Interviewer: A tryptophan sits in a loop at this site on ClpS, the Clp protease adaptor from Sciscionella, beside a helix and a strand edge. The target sequence is: MVRLSLISDDVNASEAVAYALHRVFGWSEGIAASYARRAHADGSVELGSYPERGEAEELAARLLAFGMLARITPEEATDA

The starting nanobody is: QVQLVESGGGLVQAGDSLRLSCAASGRTSSIKAMAWFRQAPGKEREFVAAIEFVDDSTYYADSVRGRFTISKDNAKNTVNLRMNSLKSEDTAIYYCAASGIPMSSLIPRPGRYYYWGQGTQVTVSS

Computed backbone of the complex, before any changes:
Amino acid sequence: MVRLSLISDDVNASEAVAYALHRVFGWSEGIAASYARRAHADGSVELGSYPERGEAEELAARLLAFGMLARITPEEATDA
Amino acid sequence: QVQLVESGGGLVQAGDSLRLSCAASGRTSSIKAMAWFRQAPGKEREFVAAIEFVDDSTYYADSVRGRFTISKDNAKNTVNLRMNSLKSEDTAIYYCAASGIPMSSLIPRPGRYYYWGQGTQVTVSS
Repeated sequence: MVRLSLISDDVNASEAVAYALHRVFGWSEGIAASYARRAHADGSVELGSYPERGEAEELAARLLAFGMLARITPEEATDA
Repeated sequence: QVQLVESGGGLVQAGDSLRLSCAASGRTSSIKAMAWFRQAPGKEREFVAAIEFVDDSTYYADSVRGRFTISKDNAKNTVNLRMNSLKSEDTAIYYCAASGIPMSSLIPRPGRYYYWGQGTQVTVSS
């Protein structure tokens, strides 16, 4: 499992972030806006966990095409 | 790793109400969505209801819309399904499922739900 996160920056307006998320992931506009607001508030937001790194890398590349920065990190084994 | 445990199933009469609960444990912070599916004997597993964790948006299959309500209790890592006006065709094993990705593109795709409970039987007699 790997974790895909969006990294907030000063360049992109929240609406542009939401549009990119809507287009890349096919999420509803409401869901995309919620994640964009979380990214703005927290500096980053977890977009999801993926079984294969290759899938996360493809999504990160699509986000980059919209000017959105993403980070892929290994999923930690934790007890929670 | 996430573990899911369903409870609240049972035998009821048509028109009755029942409340199912699904308790999540383990790495629950990675959960983005949770859902209920059901499977009647001889039928395929079908989507019932889901809740998106980022904003508590809810989704329902047409066959249960207006009768069933999904809700989340963040303090207990629990998702509930309140089932009202039960019908004999609601008889099934009800499964709780969880995903590490948002579900707006997952409905009704059971293959994108990474974690599953063992199921709880709901039987509605007429």

Designer: Numbering runs sequentially along each chain, not by an antibody scheme, and every substitution is in the binder. All structures and binding effects here are computed, not measured.

Interviewer: The first round takes Asp55 to Glu and Ile101 to Ser. Asp55 grazes the target's helix; Ile101 rests on its Gly48 and Tyr50. Would the binder hold more firmly?

Designer: Less firmly, by prediction, with no reliable pose. Serine may offer Tyr50 too little surface, but the two effects aren't separable.

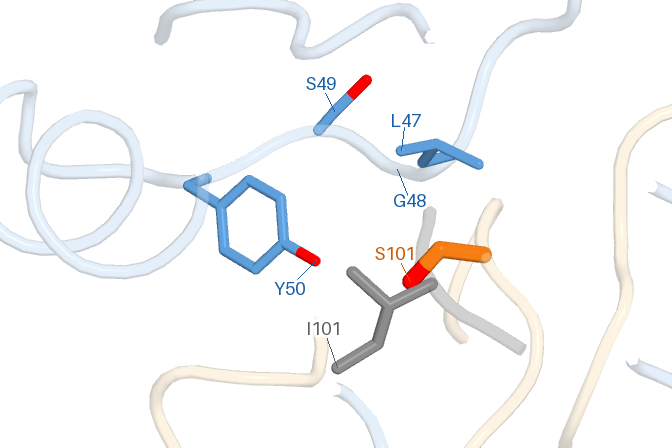
Ile101 to Ser near target Gly48 and Tyr50, with the old side chain gray, the new orange and target residues blue. Each close-up shows one of several predicted models, with close polar atoms joined by dashes; the description keeps to bonds found in a majority of the models.

Interviewer: Next come Gly26 to Trp, Ile101 to Phe, Ser104 to Glu and Arg112 to Tyr. Of these, only Ile101 makes substantial contact. Does association weaken or strengthen?

Designer: It is predicted to weaken, and the pose is uncertain. Three new aromatic rings may be hard to accommodate.

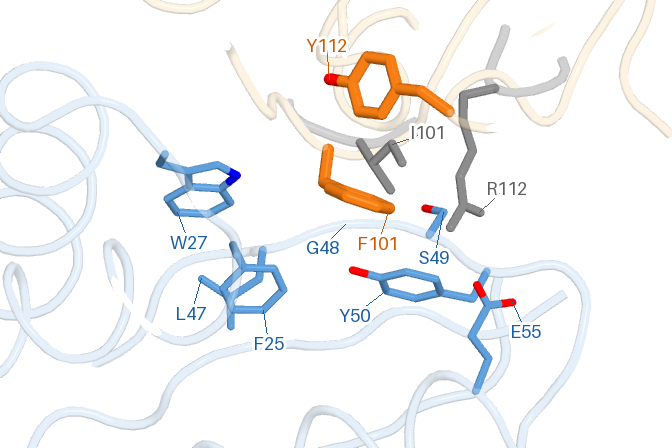
Ile101 to Phe and Arg112 to Tyr, with target Tyr50 and Glu55.

Interviewer: Take Gly26 to Leu, Ser30 to Leu, Val54 to Gly and Ser104 to Arg. Val54 touches the target's Ile31, Ser34, Tyr35 and Arg38; the others are peripheral. Does this hurt?

Designer: Yes, predicted binding suffers, with no dependable placement. Removing valine's side chain from that helix is a plausible cause.

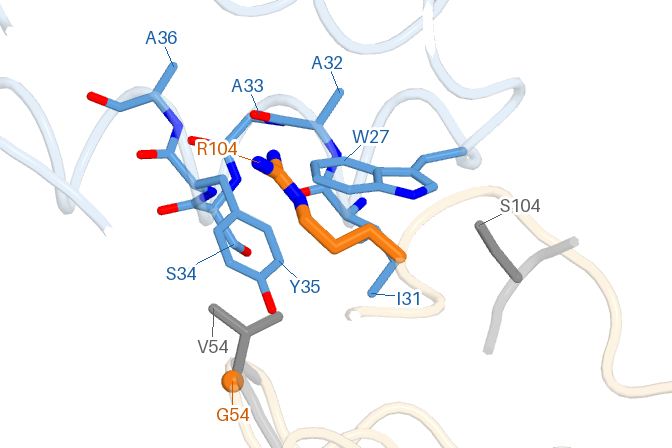
Val54 to Gly and Ser104 to Arg, overlaid on the earlier pose, with target Trp27, Ile31 and Tyr35.

Interviewer: Binder Pro102 lies against the target's Trp27 and Tyr35. Should I prioritize Pro102 to Phe?

Designer: No, computed binding falls and the pose is unresolved. Proline's compact ring probably suits these aromatics while stiffening the binder's CDR3 loop; phenylalanine is larger and frees the backbone.

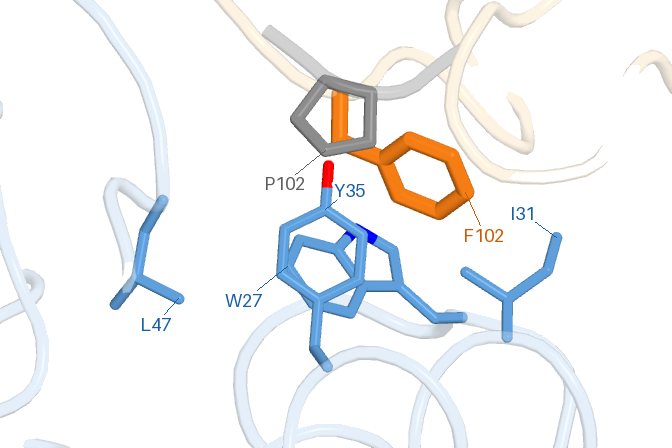
Pro102 to Phe, with target Trp27 and Tyr35.

Interviewer: Now Lys32 to Leu, Gly100 to Asp, Tyr114 to Phe and Tyr115 to Arg. On the target, Lys32 salt-bridges Glu46, Gly100 and Tyr114 hydrogen-bond to Ser49's backbone, and Tyr115 skims Met1. Is binding enhanced?

Designer: No, it is predicted to drop, without a trustworthy pose. Leucine cannot pair with Glu46, which may contribute.

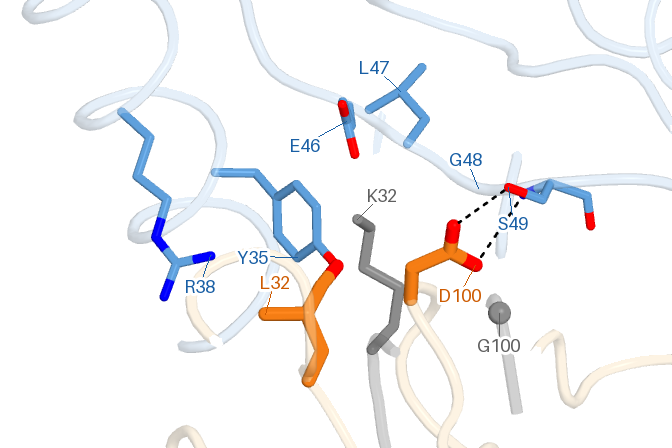
Lys32 to Leu and Gly100 to Asp, with target Glu46 and Ser49.

Interviewer: Consider Gly100 to Asn, Ile101 to Val, Ser104 to Tyr and Ser105 to Asn. The first two line the target's strand; the serines contribute little contact. Is that likely harmful?

Designer: Likely harmful, the prediction says. No clear pose emerges, so contacts can't identify the cause.

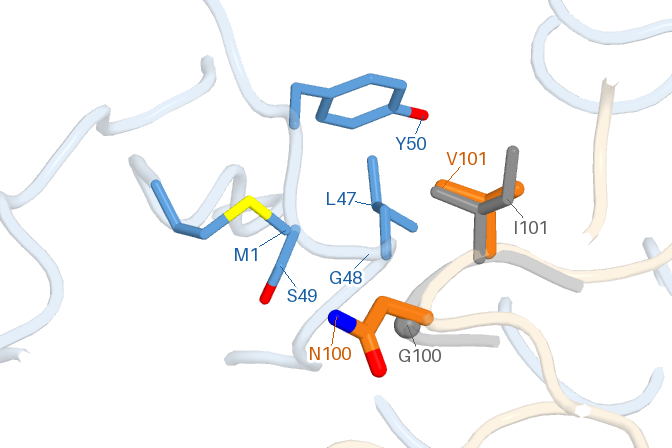
Ile101 to Val and Gly100 to Asn, with target Ser49 and Tyr50.

Interviewer: What about Arg27 to Trp, Asp55 to Leu, Arg112 to Pro and Tyr114 to Val? Arg27 hydrogen-bonds to the target's Glu76 backbone, near the like-charged Arg3, and Tyr114 touches its Met1 and Pro51. Would the grip tighten?

Designer: It is expected to loosen, with the placement in doubt. Losing the hydrogen bonds from Arg27 and Tyr114 could outweigh any relief from repulsion.

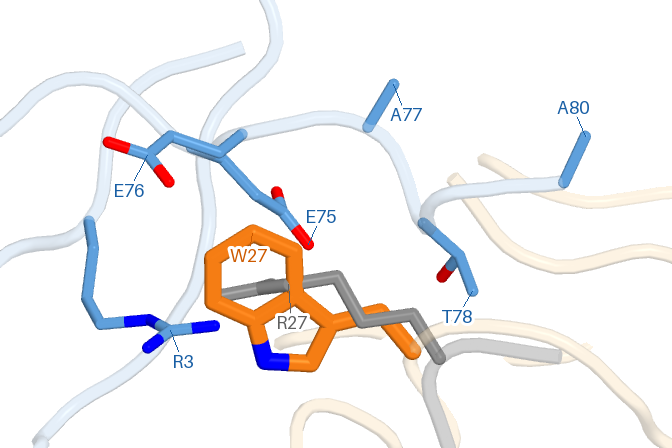
Arg27 to Trp, with target Arg3 and Glu76.

Interviewer: Val54 to Leu comes alone. Besides touching the helix, valine's backbone hydrogen-bonds to the target's Arg38. Weaker or stronger?

Designer: Weaker in the prediction, with no settled pose. Leucine is also hydrophobic but branches farther from the backbone, so shape probably matters here.

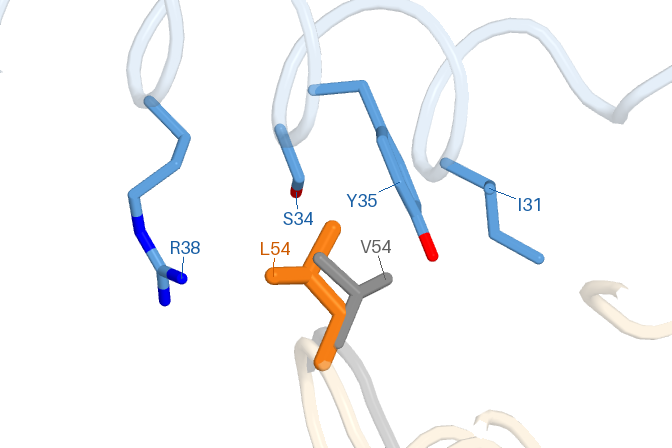
Val54 to Leu, with target Ile31, Ser34, Tyr35 and Arg38.

Interviewer: Then Val54 to Ile with Gly100 to Leu, at that same helix contact and the backbone bond to the target's Ser49. Does binding suffer?

Designer: No, predicted binding improves greatly, and this becomes the reference. Ile54 keeps valine's contacts, while Leu100 keeps the backbone bond and adds packing against the target's Met1 and Ser49. Binder Asp55 and Ser30 gain hydrogen bonds to target Ser34 and Glu75, respectively, though binder Tyr114 loses its bond and Ile101 leaves target Gly48. Isoleucine retains valine's early branch and leucine adds surface. Either could explain the gain.

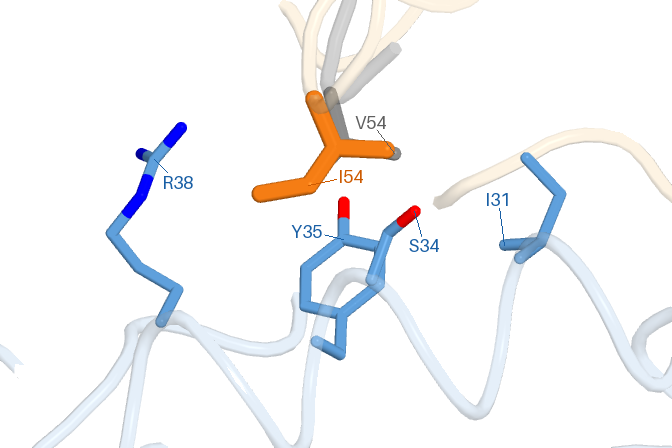
Val54 to Ile, with target Ile31, Ser34, Tyr35 and Arg38.

Interviewer: From there, take Ile54 to Tyr, Asp55 to Tyr, Leu100 to Arg and Ile101 to Phe. The first pair holds the target's helix, the second its Ser49 and Tyr50. A priority?

Designer: No, predicted binding falls sharply and the pose becomes unreliable. Larger side chains may crowd both patches.

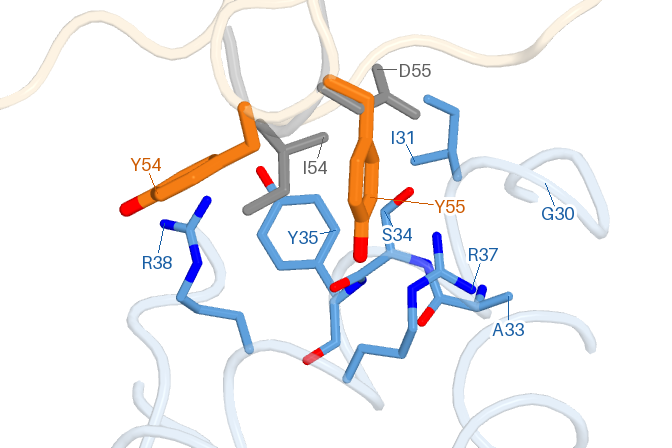
Ile54 to Tyr and Asp55 to Tyr, overlaid on the earlier pose, with target Ser34, Tyr35 and Arg38.

Interviewer: Next are Arg27 to Gln, Ile54 to Leu, Asp55 to Arg and Ile101 to Pro. Arg27 now salt-bridges the target's Glu75; the others meet its helix and Tyr50. Do they enhance binding?

Designer: No, computed binding is much reduced, with no credible pose. Leucine at 54 already fares poorly alone, and Arg55 might repel the helix's arginines.

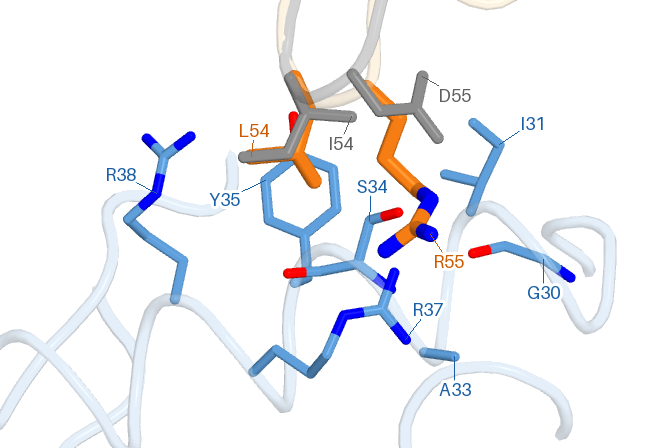
Ile54 to Leu and Asp55 to Arg, overlaid on the earlier pose, with target Ser34, Arg37 and Arg38.

Interviewer: Consider Arg27 to Glu, Leu100 to Ile, Ile101 to Leu and Pro102 to Lys. Their target partners include Glu75, Ser49, Tyr50 and Trp27, respectively. Likely harmful?

Designer: Very harmful, by prediction, leaving the pose uncertain. Glu27 would face an acidic stretch and the proline is gone, though neither effect is isolated.

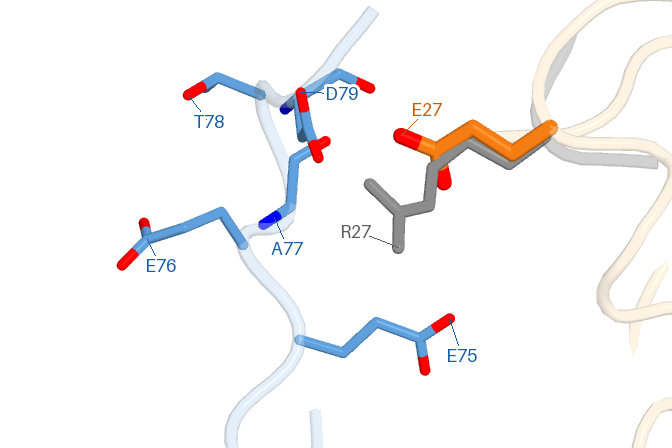
Arg27 to Glu, overlaid on the earlier pose, with target Glu75, Glu76 and Asp79.

Interviewer: Suppose Glu52 to Gln, Ile54 to Val, Leu100 to Gly and Arg112 to Lys. Glu52 touches the target's Ile31, Arg112 salt-bridges its Glu55, and the other two meet the helix and strand. A firmer hold?

Designer: Far less firm in the model, with no convincing pose. This undoes both of the reference's substitutions, which probably accounts for much of the loss.

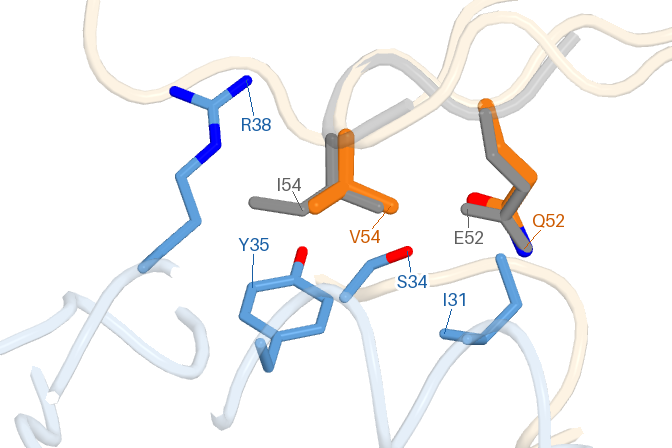
Ile54 to Val and Glu52 to Gln, with target Ile31 and Tyr35.

Interviewer: Binder Ser30 hydrogen-bonds to the target's Glu75. Does Ser30 to His weaken or strengthen association?

Designer: It strengthens the predicted association and is carried into the reference. His30 lies against the target's Arg3 and Glu46 and hydrogen-bonds to Glu46. The ring seems to reach strand residues that serine cannot, supplying both surface and a polar partner.

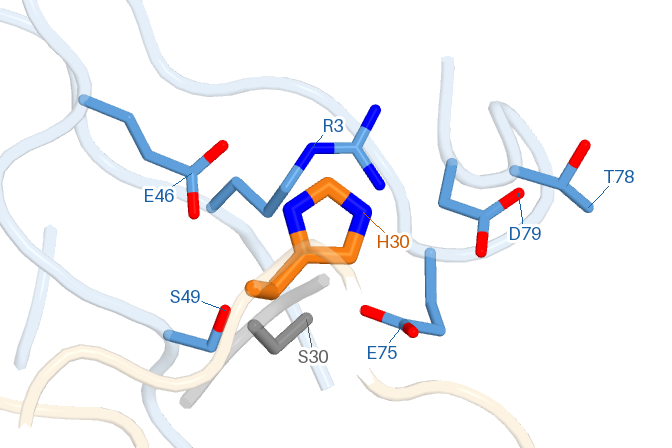
Ser30 to His, with target Arg3, Glu46 and Glu75.

Interviewer: Now Lys32 to His, Ile101 to Thr, Ser105 to Glu and Tyr114 to Asn. Lys32 pairs with the target's Glu46 and Ile101 touches its Tyr50; the others have little or no contact. Does this hurt?

Designer: No, it is predicted to help, and all four join the reference. His32 hydrogen-bonds to the target's Tyr35 and Glu46 and nestles against them, Leu47 and Gly48. Thr101 keeps the Tyr50 contact, while Glu105 and Asn114 add little. Binder Arg112 loses its salt bridge, and Tyr113 its contacts with target Tyr50 and Pro51. His32 linking helix and strand is a plausible reason, but it isn't tested alone.

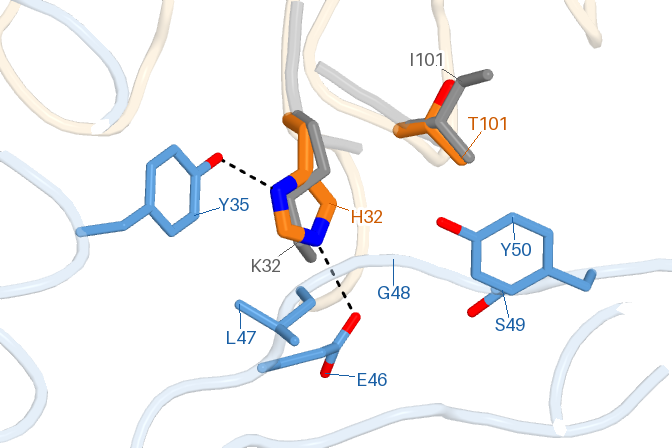
Lys32 to His and Ile101 to Thr, with target Tyr35, Glu46 and Tyr50.

Interviewer: Pro102 still sits against the target's Trp27 and Tyr35. Should I prioritize Pro102 to His?

Designer: No, predicted binding falls steeply. His102 touches both aromatics and even adds a backbone hydrogen bond to Trp27, so the contacts don't explain it. As with phenylalanine, losing proline's rigidity or compact fit may be responsible.

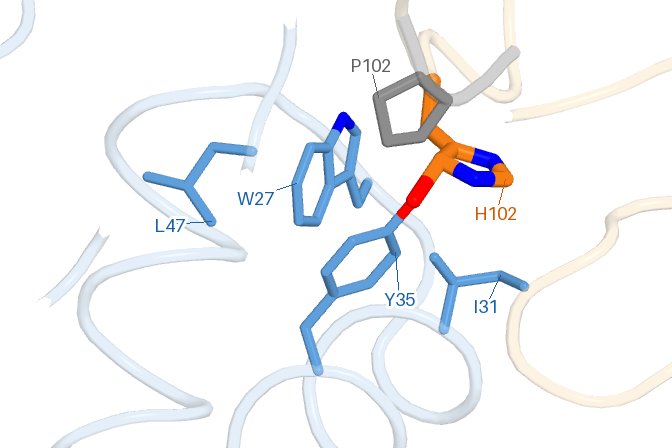
Pro102 to His, with target Trp27 and Tyr35.

Interviewer: Which design is best overall?

Designer: The one carrying His30, His32, Ile54, Leu100, Thr101, Glu105 and Asn114. It is predicted to bind far better than the start, with a confidently modelled interface: QVQLVESGGGLVQAGDSLRLSCAASGRTSHIHAMAWFRQAPGKEREFVAAIEFIDDSTYYADSVRGRFTISKDNAKNTVNLRMNSLKSEDTAIYYCAASLTPMSELIPRPGRYNYWGQGTQVTVSS

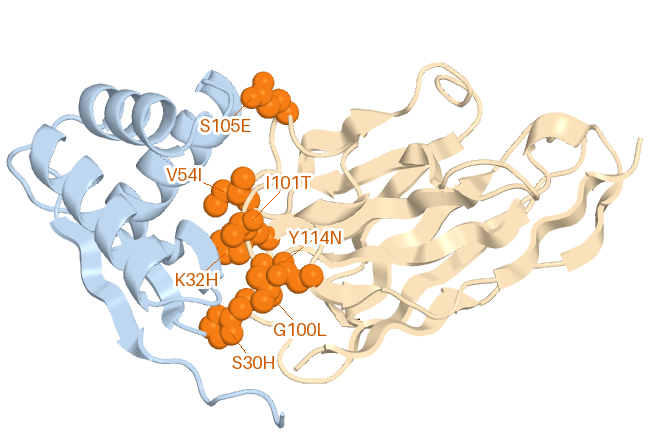
The whole final complex, target pale blue and binder pale orange, with side chains that differ from the start as orange spheres.

Interviewer: What does this target want from a binder?

Designer: The predictions favor proline at binder position 102 against the target's Trp27 and Tyr35. Along the target's helix, they favor an early-branching hydrophobic residue at 54, with isoleucine in the best design, and Asp55 bonding to Ser34. Along its strand, they favor Leu100 pairing backbones with Ser49, and threonine or isoleucine at 101 against Tyr50. Around the target's Glu46, they favor rings that both pack and hydrogen-bond: histidine at 30 and, less certainly, at 32. Binder Arg27 anchors the edge at the target's Glu76 backbone.

They argue most clearly against replacing Pro102 or putting leucine at 54. Aromatics at 54, 55 or 101 and charge reversals at 27 or 55 also look unfavorable, though that evidence comes only from combined substitutions.